The target is the ABM domain-containing protein from Hymenobacter metallicola.

Target sequence: MDSSHVQVARVVVNATKLDQYRAALKEQVETSMRIEPGVLLLYAVADKKNLTHITLMERYASEAARQAHMKAPHFLKYRATVKEMVQSVVLVETTPIVLEAKPQRSGKF

Starting nanobody sequence: QVQLQESGGGLVQPGGSLRLSCAASGTLSDLFVLGWYRQAPGKERELVASISPRGYTNYAESVEGRFTISRDNVKNTLYLQMNSLKPEDTAMYYCRDAYATSWGQGTQVTVSS

All structures and changes in binding described here are computed predictions, not measurements.

The first step is Asp30Tyr/Tyr56Ser/Tyr99Val. In the starting binder, which serves as the reference, Asp30 in CDR1 grazes target Lys83, Tyr56 in CDR2 rests on target Gln87, and Tyr99 in CDR3 nestles among target Met70, Phe75, Arg79, Val89 and Leu91. The variant is predicted to bind far worse, and the reference stays. No reliable bound structure emerges. Valine may be too short to fill the largely hydrophobic site around position 99, though the other edits could also contribute.

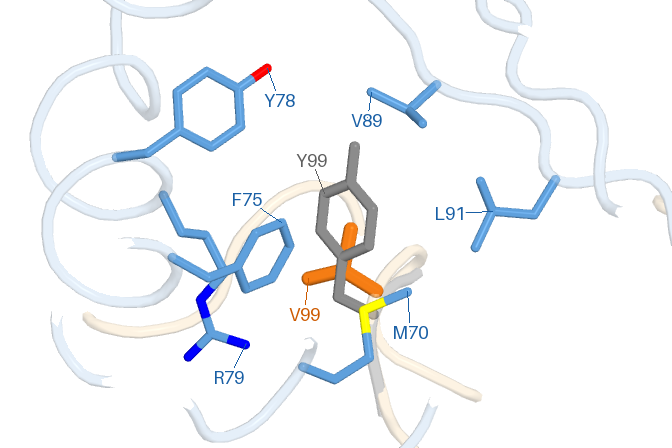
Tyr99Val, with the old side chain in gray, the new one in orange, and target Met70, Phe75, Tyr78, Arg79, Val89 and Leu91 in blue. Throughout, dashed lines are the polar contacts of just the one model drawn; some don't hold up in repeat predictions, and the text doesn't count them.

Next comes Ser29Asp/Tyr99His/Ala100Gly. Binder Ser29 makes a backbone hydrogen bond to target Lys83, Tyr99 fills the site just described, and Ala100 has no steady partner. The computed verdict is stabilizing for binding, and this variant becomes the reference. Asp29 keeps the backbone bond, and Gly100 brushes target Arg66. His99 gives up target Val89 and Leu91 but retains Met70, Phe75 and Arg79, hydrogen bonding to that arginine, which binder Asp30 and Phe32 now also reach. A smaller, polar ring may suit a site with a charged rim.

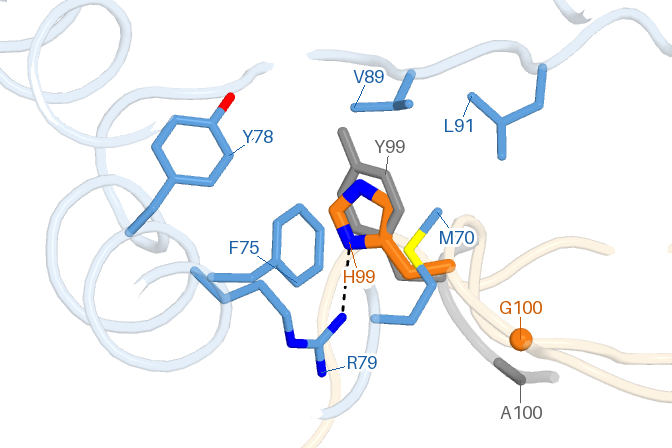
Tyr99His/Ala100Gly, shown with target Met70, Phe75, Arg79, Val89 and Leu91.

In Tyr56Trp/Asn58Leu/Ala98Tyr, the outgoing Tyr56 lies against target Gln87, Asn58 skims target Gln87 and Ser88, and Ala98 sits on target Val89. Predicted binding drops sharply. Trp56 stays on Gln87, Leu58 settles on Ser88, and Tyr98 spreads over target Ala9, Val89 and Leu91 while hydrogen bonding to target Glu58. However, binder His99 loses its bond to target Arg79, and binder Phe32 leaves Val89. The added bulk may buy new contacts at the expense of the existing fit.

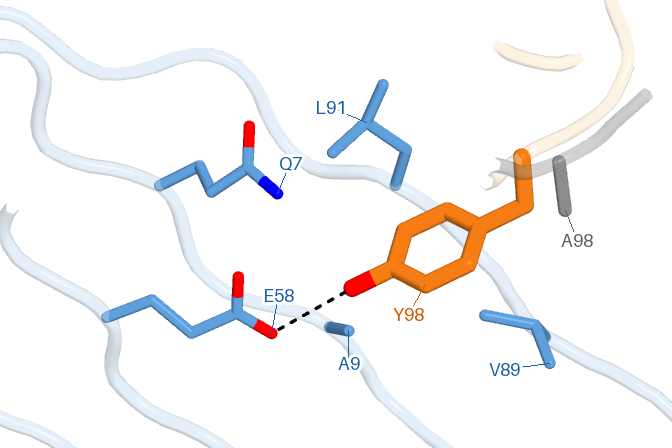
Ala98Tyr among target Gln7, Ala9, Glu58, Val89 and Leu91.

Arg54Gln/Asn58Pro/Gly100His changes Arg54, which leans on target Glu84, and two lightly engaged residues: Asn58, by target Gln87 and Ser88, and Gly100, by target Arg66. The predicted call is greatly reduced binding. Gln54 adds a hydrogen bond to the Glu84 backbone, while Pro58 and His100 remain marginal, and binder Phe32 slips off target Val89. The contacts explain little, but introducing proline and removing glycine could both strain the binder's backbone.

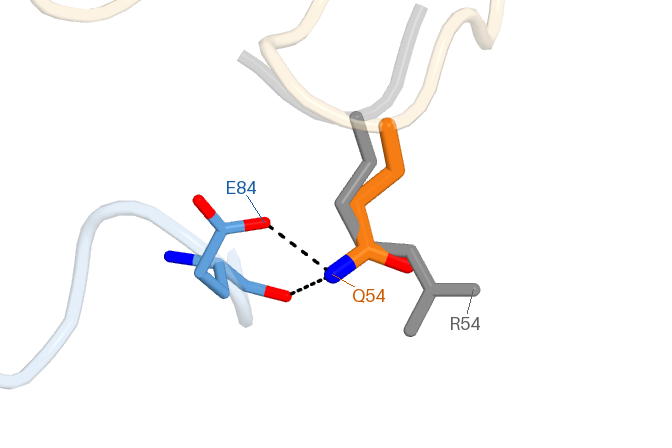
Arg54Gln beside target Glu84.

The next step is Pro53Val/Tyr56Asp/Thr101Pro. Pro53 touches target Lys83 and Tyr56 target Gln87, while Thr101 lies against target Gln67 and Met70, with a backbone hydrogen bond to the former. These edits yield a tighter predicted binder, which becomes the reference. Val53 and Asp56 keep the same partners, and Pro101 only brushes target Arg66 and Gln67. Elsewhere, binder Gln1 meets target Lys71, and hydrogen bonds involving backbone link binder Leu31 to target Arg79 and binder Tyr37 to target Leu91. Proline may stiffen CDR3 in a shape that seats the whole domain better.

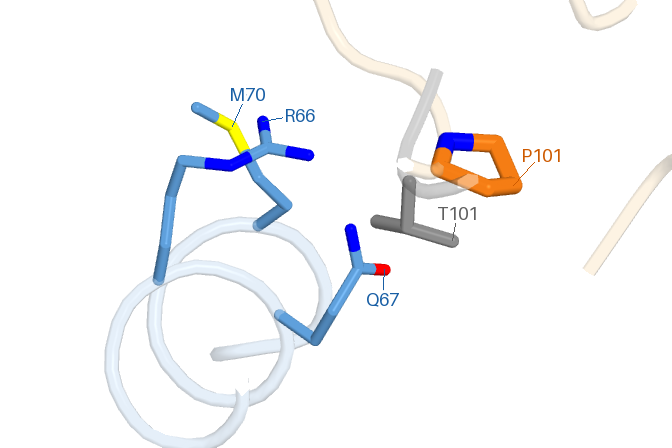
Thr101Pro near target Arg66, Gln67 and Met70.

Asp56Tyr/His99Tyr/Pro101Thr replaces Asp56 on target Gln87, His99 against target Met70, Phe75 and Arg79, and Pro101 near target Arg66 and Gln67. The variant is expected to bind worse than the reference. Tyr56 keeps Gln87, Tyr99 regains target Val89 and Leu91, and Thr101 meets target Gln67 and Lys71. Yet binder Asp30 and Leu31 lose their backbone bonds to Arg79, suggesting that broader CDR3 packing may cost CDR1 its hold.

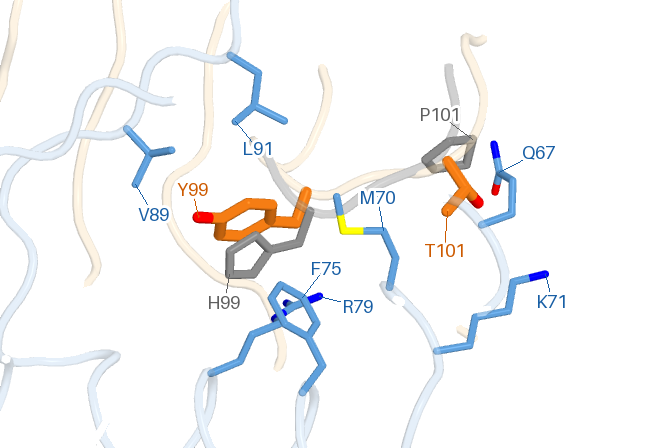
His99Tyr/Pro101Thr with target Gln67, Met70, Lys71, Phe75 and Arg79.

Asp56Phe/His99Tyr/Gly100Ala alters the same Asp56 and His99 contacts, along with Gly100, which in this reference makes a backbone hydrogen bond to target Arg66. The modelled verdict is destabilizing for binding. Phe56 rests on target Gln87, Tyr99 again reaches further, and Ala100 has no lasting contact. The same CDR1 bonds to target Arg79 vanish. Both this step and the previous one remove Asp56 and restore Tyr99, so either edit could be responsible.

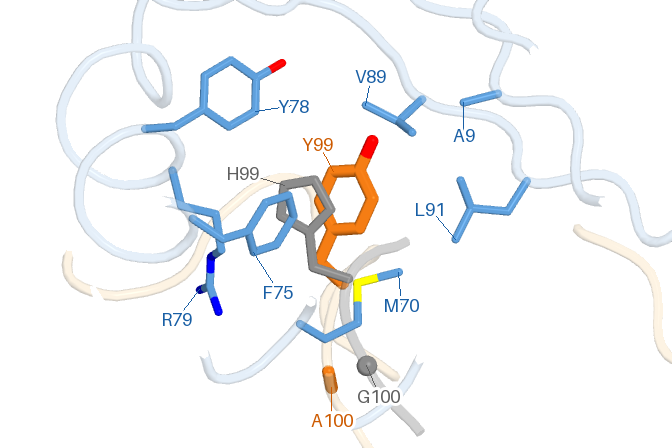
His99Tyr/Gly100Ala with target Met70, Phe75, Arg79, Val89 and Leu91.

In Ser50Tyr/Arg54Thr/Asp97Glu, the outgoing Ser50 lightly touches target Ser88 and Val89, while Arg54 and Asp97 form salt bridges with target Glu84 and Arg79, respectively. Computed binding falls steeply, and the binder cannot be placed with confidence. One plausible cause is that tyrosine needs more room than the target's strand leaves opposite position 50.

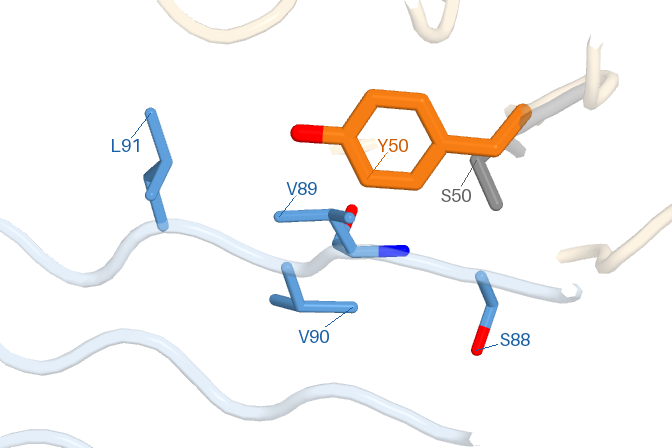
Ser50Tyr facing target Ser88, Val89, Val90 and Leu91.

Val53Thr/Asp56Ser/Gly100Ala edits the binder's contacts with target Lys83, Gln87 and Arg66, respectively. The prediction is much weaker binding. Thr53 and Ser56 keep their partners, but the backbone bond to Arg66 passes from binder position 100 to Pro101. Binder His99 loses target Met70, and binder Leu31 its bond to target Arg79. Even a methyl group at position 100 may reshape CDR3.

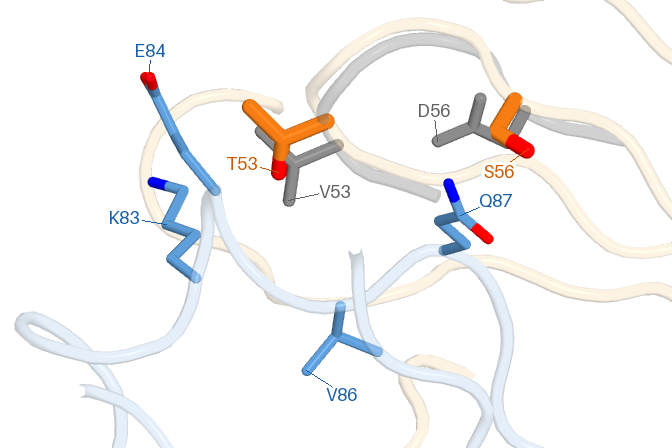
Val53Thr/Asp56Ser by target Lys83, Glu84, Val86 and Gln87.

Next is Asp29Glu/Arg96Tyr/Asp97Glu. Asp29 has a backbone bond to target Lys83, Arg96 lies on target Leu91 close to the like-charged target Arg66, and Asp97 pairs with target Arg79. The edits yield a looser predicted binder. The backbone bond, Leu91 packing and salt bridge all survive, but binder Gln1, Leu31 and Arg45 lose contacts. Any relief of charge repulsion seems outweighed, perhaps because the replacements shift how the binder sits.

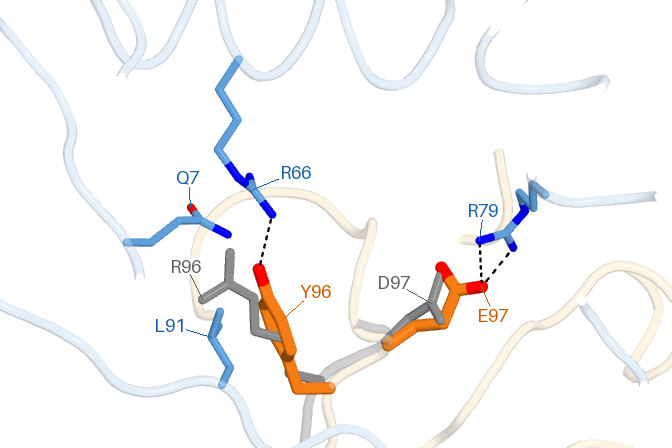
Arg96Tyr/Asp97Glu with target Gln7, Arg66, Arg79 and Leu91.

Val53Ala/Asp56Tyr/Pro101Ser replaces Val53 on target Lys83, Asp56 on target Gln87, and Pro101 at the edge of target Arg66 and Gln67. This variant is predicted to bind far worse. The new residues have the same neighbours, yet the contacts that binder Gln1, Leu31 and Tyr37 gained when these positions first entered the reference in edited form all disappear. These positions may act indirectly, through loop shape.

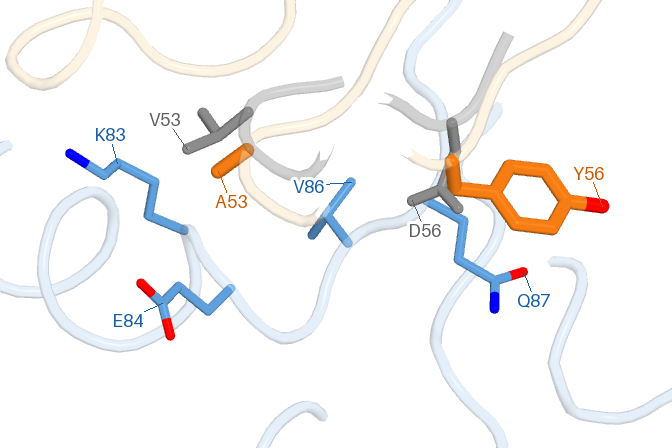
Val53Ala/Asp56Tyr near target Lys83, Glu84, Val86 and Gln87.

In Leu31Glu/Val53Gln/Asn58Thr, Leu31 starts with a backbone bond to target Arg79, Val53 against target Lys83, and Asn58 just within reach of target Ser88 and Val90. The computed verdict is strongly destabilizing. Gln53 keeps Lys83, Thr58 grazes Ser88, and Glu31 forms a salt bridge with Arg79, while binder Arg54 loses its bridge to target Glu84. The new charge pair may not repay the cost of shedding water.

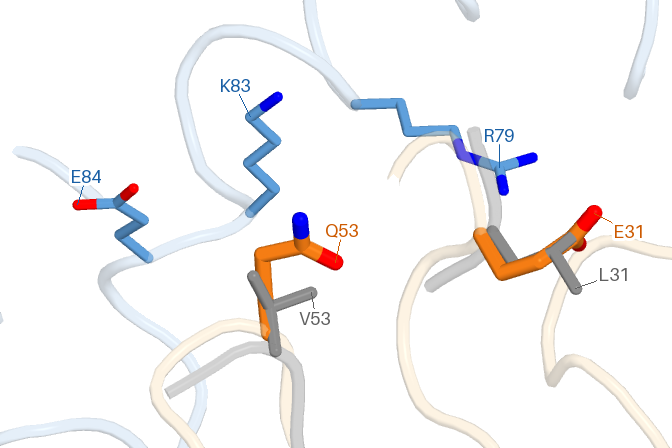
Leu31Glu/Val53Gln with target Arg79, Lys83 and Glu84.

Asp29Tyr/Ser52Asn/His99Phe changes Asp29, bonded through backbone to target Lys83, Ser52, resting on target Gln87, and His99, set against target Met70, Phe75 and Arg79. Predicted binding drops a long way. Tyr29 adds packing against Lys83 and Asn52 bonds to the Gln87 backbone, but binder Asp56 leaves Gln87. Phe99 no longer touches Arg79, and binder Leu31 loses its bond there, consistent with that arginine preferring a polar ring nearby.

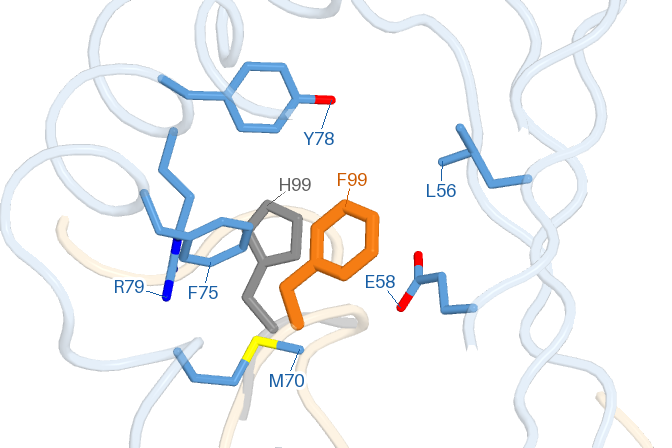
His99Phe among target Met70, Phe75, Tyr78 and Arg79.

Leu31Thr/Val53Pro/Arg54Ala replaces Leu31, with its backbone bond to target Arg79, Val53 on target Lys83, and Arg54, salt-bridged to target Glu84. The predicted call is enhanced binding, and the variant becomes the reference. Pro53 keeps Lys83, while Thr31 only skims Arg79 and Lys83, and Ala54 hardly reaches Glu84. The contacts do not explain the gain. Proline may steady CDR2, and the salt bridge appears dispensable in this setting.

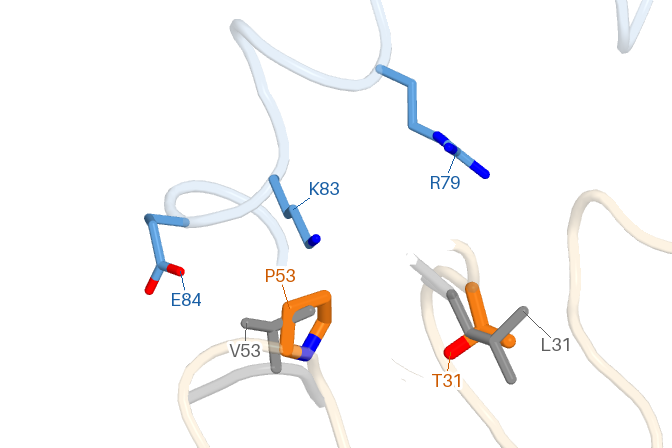
Leu31Thr/Val53Pro with target Arg79, Lys83 and Glu84.

Thr31Leu/Ala54Gly/Pro101Thr edits residues with only glancing contacts: Thr31 with target Arg79 and Lys83, Ala54 with target Glu84, and Pro101 with target Arg66 and Gln67. It yields a looser modelled binder. Leu31 and Gly54 remain peripheral, Thr101 settles on Gln67, and binder Asp97 and His99 gain polar links to Arg79. However, binder Gln1, Val33 and Tyr37 lose contacts with target Lys71, Ser88 and Leu91. Greater loop flexibility is a possible cause.

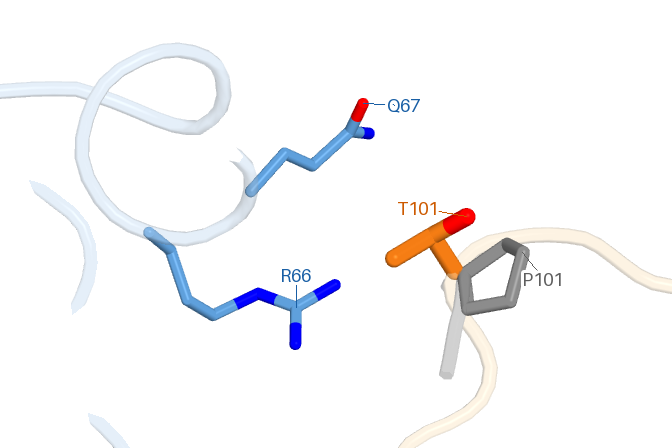
Pro101Thr beside target Arg66 and Gln67.

In Phe32Arg/Ser52Asp/Pro53Leu, the outgoing Phe32 lies across target Arg79, Val82, Lys83 and Val86, with Ser52 on target Gln87 and Pro53 on target Lys83. The variant is expected to bind far worse, and no dependable complex is found. Arginine at 32 would replace a hydrophobic ring with positive charge beside two positive target residues, a likely contributor.

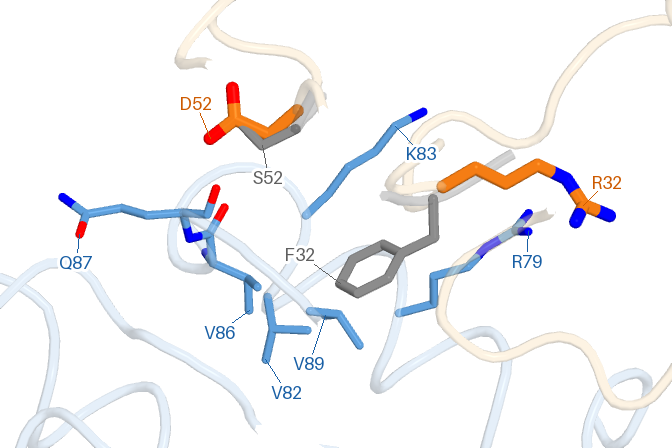
Phe32Arg/Ser52Asp laid onto the reference's pose, with target Arg79, Val82, Lys83, Val86 and Gln87.

Ser50Asp/Ser52Asn/Pro53Tyr changes Ser50, near target Ser88 and Val89, Ser52 on target Gln87, and Pro53 on target Lys83. Computed binding falls sharply. Asp50 stays in faint contact, Asn52 hydrogen bonds to the backbone of target Val86 and Gln87, and Tyr53 extends to target Glu84. Meanwhile, binder Phe32, Val33 and Asp56 part from target Arg79, Ser88 and Gln87, respectively. The larger CDR2 residues may push their neighbours out of position.

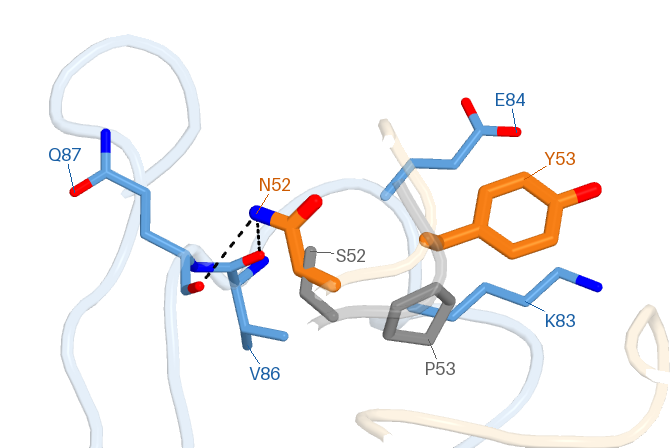
Ser52Asn/Pro53Tyr by target Lys83, Glu84, Val86 and Gln87.

Ser50Val/Ala98Tyr/Pro101Leu enlarges Ser50, by target Ser88 and Val89, Ala98, on that same valine, and Pro101, by target Arg66 and Gln67. The predicted verdict is strongly destabilizing. With no trustworthy bound structure, crowding is only an inference, though it fits the earlier enlargements at binder positions 50 and 98.

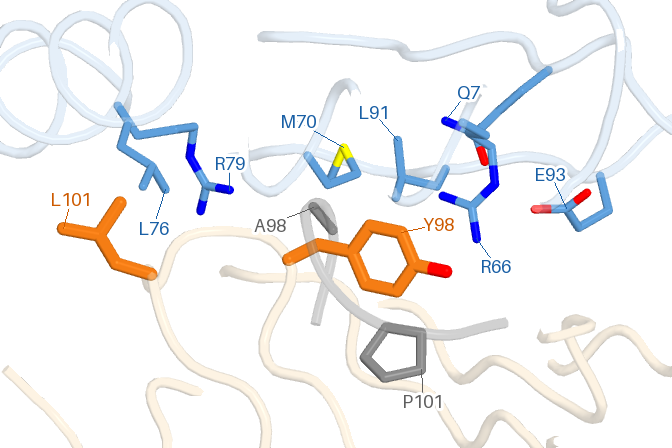
Ala98Tyr/Pro101Leu with target Gln7, Arg66, Met70, Arg79 and Leu91.

The best design overall carries Ser29Asp/Leu31Thr/Arg54Ala/Tyr56Asp/Tyr99His/Ala100Gly/Thr101Pro, with position 53 back at proline. It is predicted to bind far better than the start, through a confidently modelled interface.

Final sequence: QVQLQESGGGLVQPGGSLRLSCAASGTLDDTFVLGWYRQAPGKERELVASISPAGDTNYAESVEGRFTISRDNVKNTLYLQMNSLKPEDTAMYYCRDAHGPSWGQGTQVTVSS

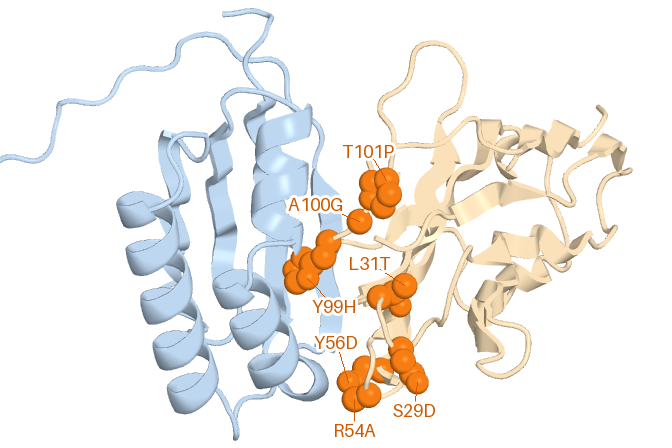
The final complex, with the target in pale blue, the binder in pale orange, and side chains that differ from the start as orange spheres.

On the target's helices, the predictions favor two binder rings: hydrophobic Phe32 against target Arg79, Val82, Lys83 and Val86, and compact, polar His99 against target Met70, Phe75 and Arg79. Backbone hydrogen bonds support them, linking binder Asp29, Asp30 and Gly100 to target Lys83, Arg79 and Arg66. Along the target's strand, from Gln87 to Leu91, the interface rests on small binder residues (Val33, Ser52, Asp56, Asn58 and Ala98) and framework Tyr37 and Leu47. Binder Arg45 and Trp103 hold target Glu93, and binder Gln1 meets target Gln67 and Lys71.

The predictions also favor binder loops with Pro53 followed by Ala54 and Gly100 followed by Pro101, possibly for their shape. They disfavor variants with larger residues at 50, 52 or 98, positive charge at 32, glutamate at 97, or replacements for Asp56, His99, Gly100 or Pro101. Because the edits come in groups, these preferences belong to combinations, and the favored ones tend to keep side chains compact, even at the price of a salt bridge or broader packing.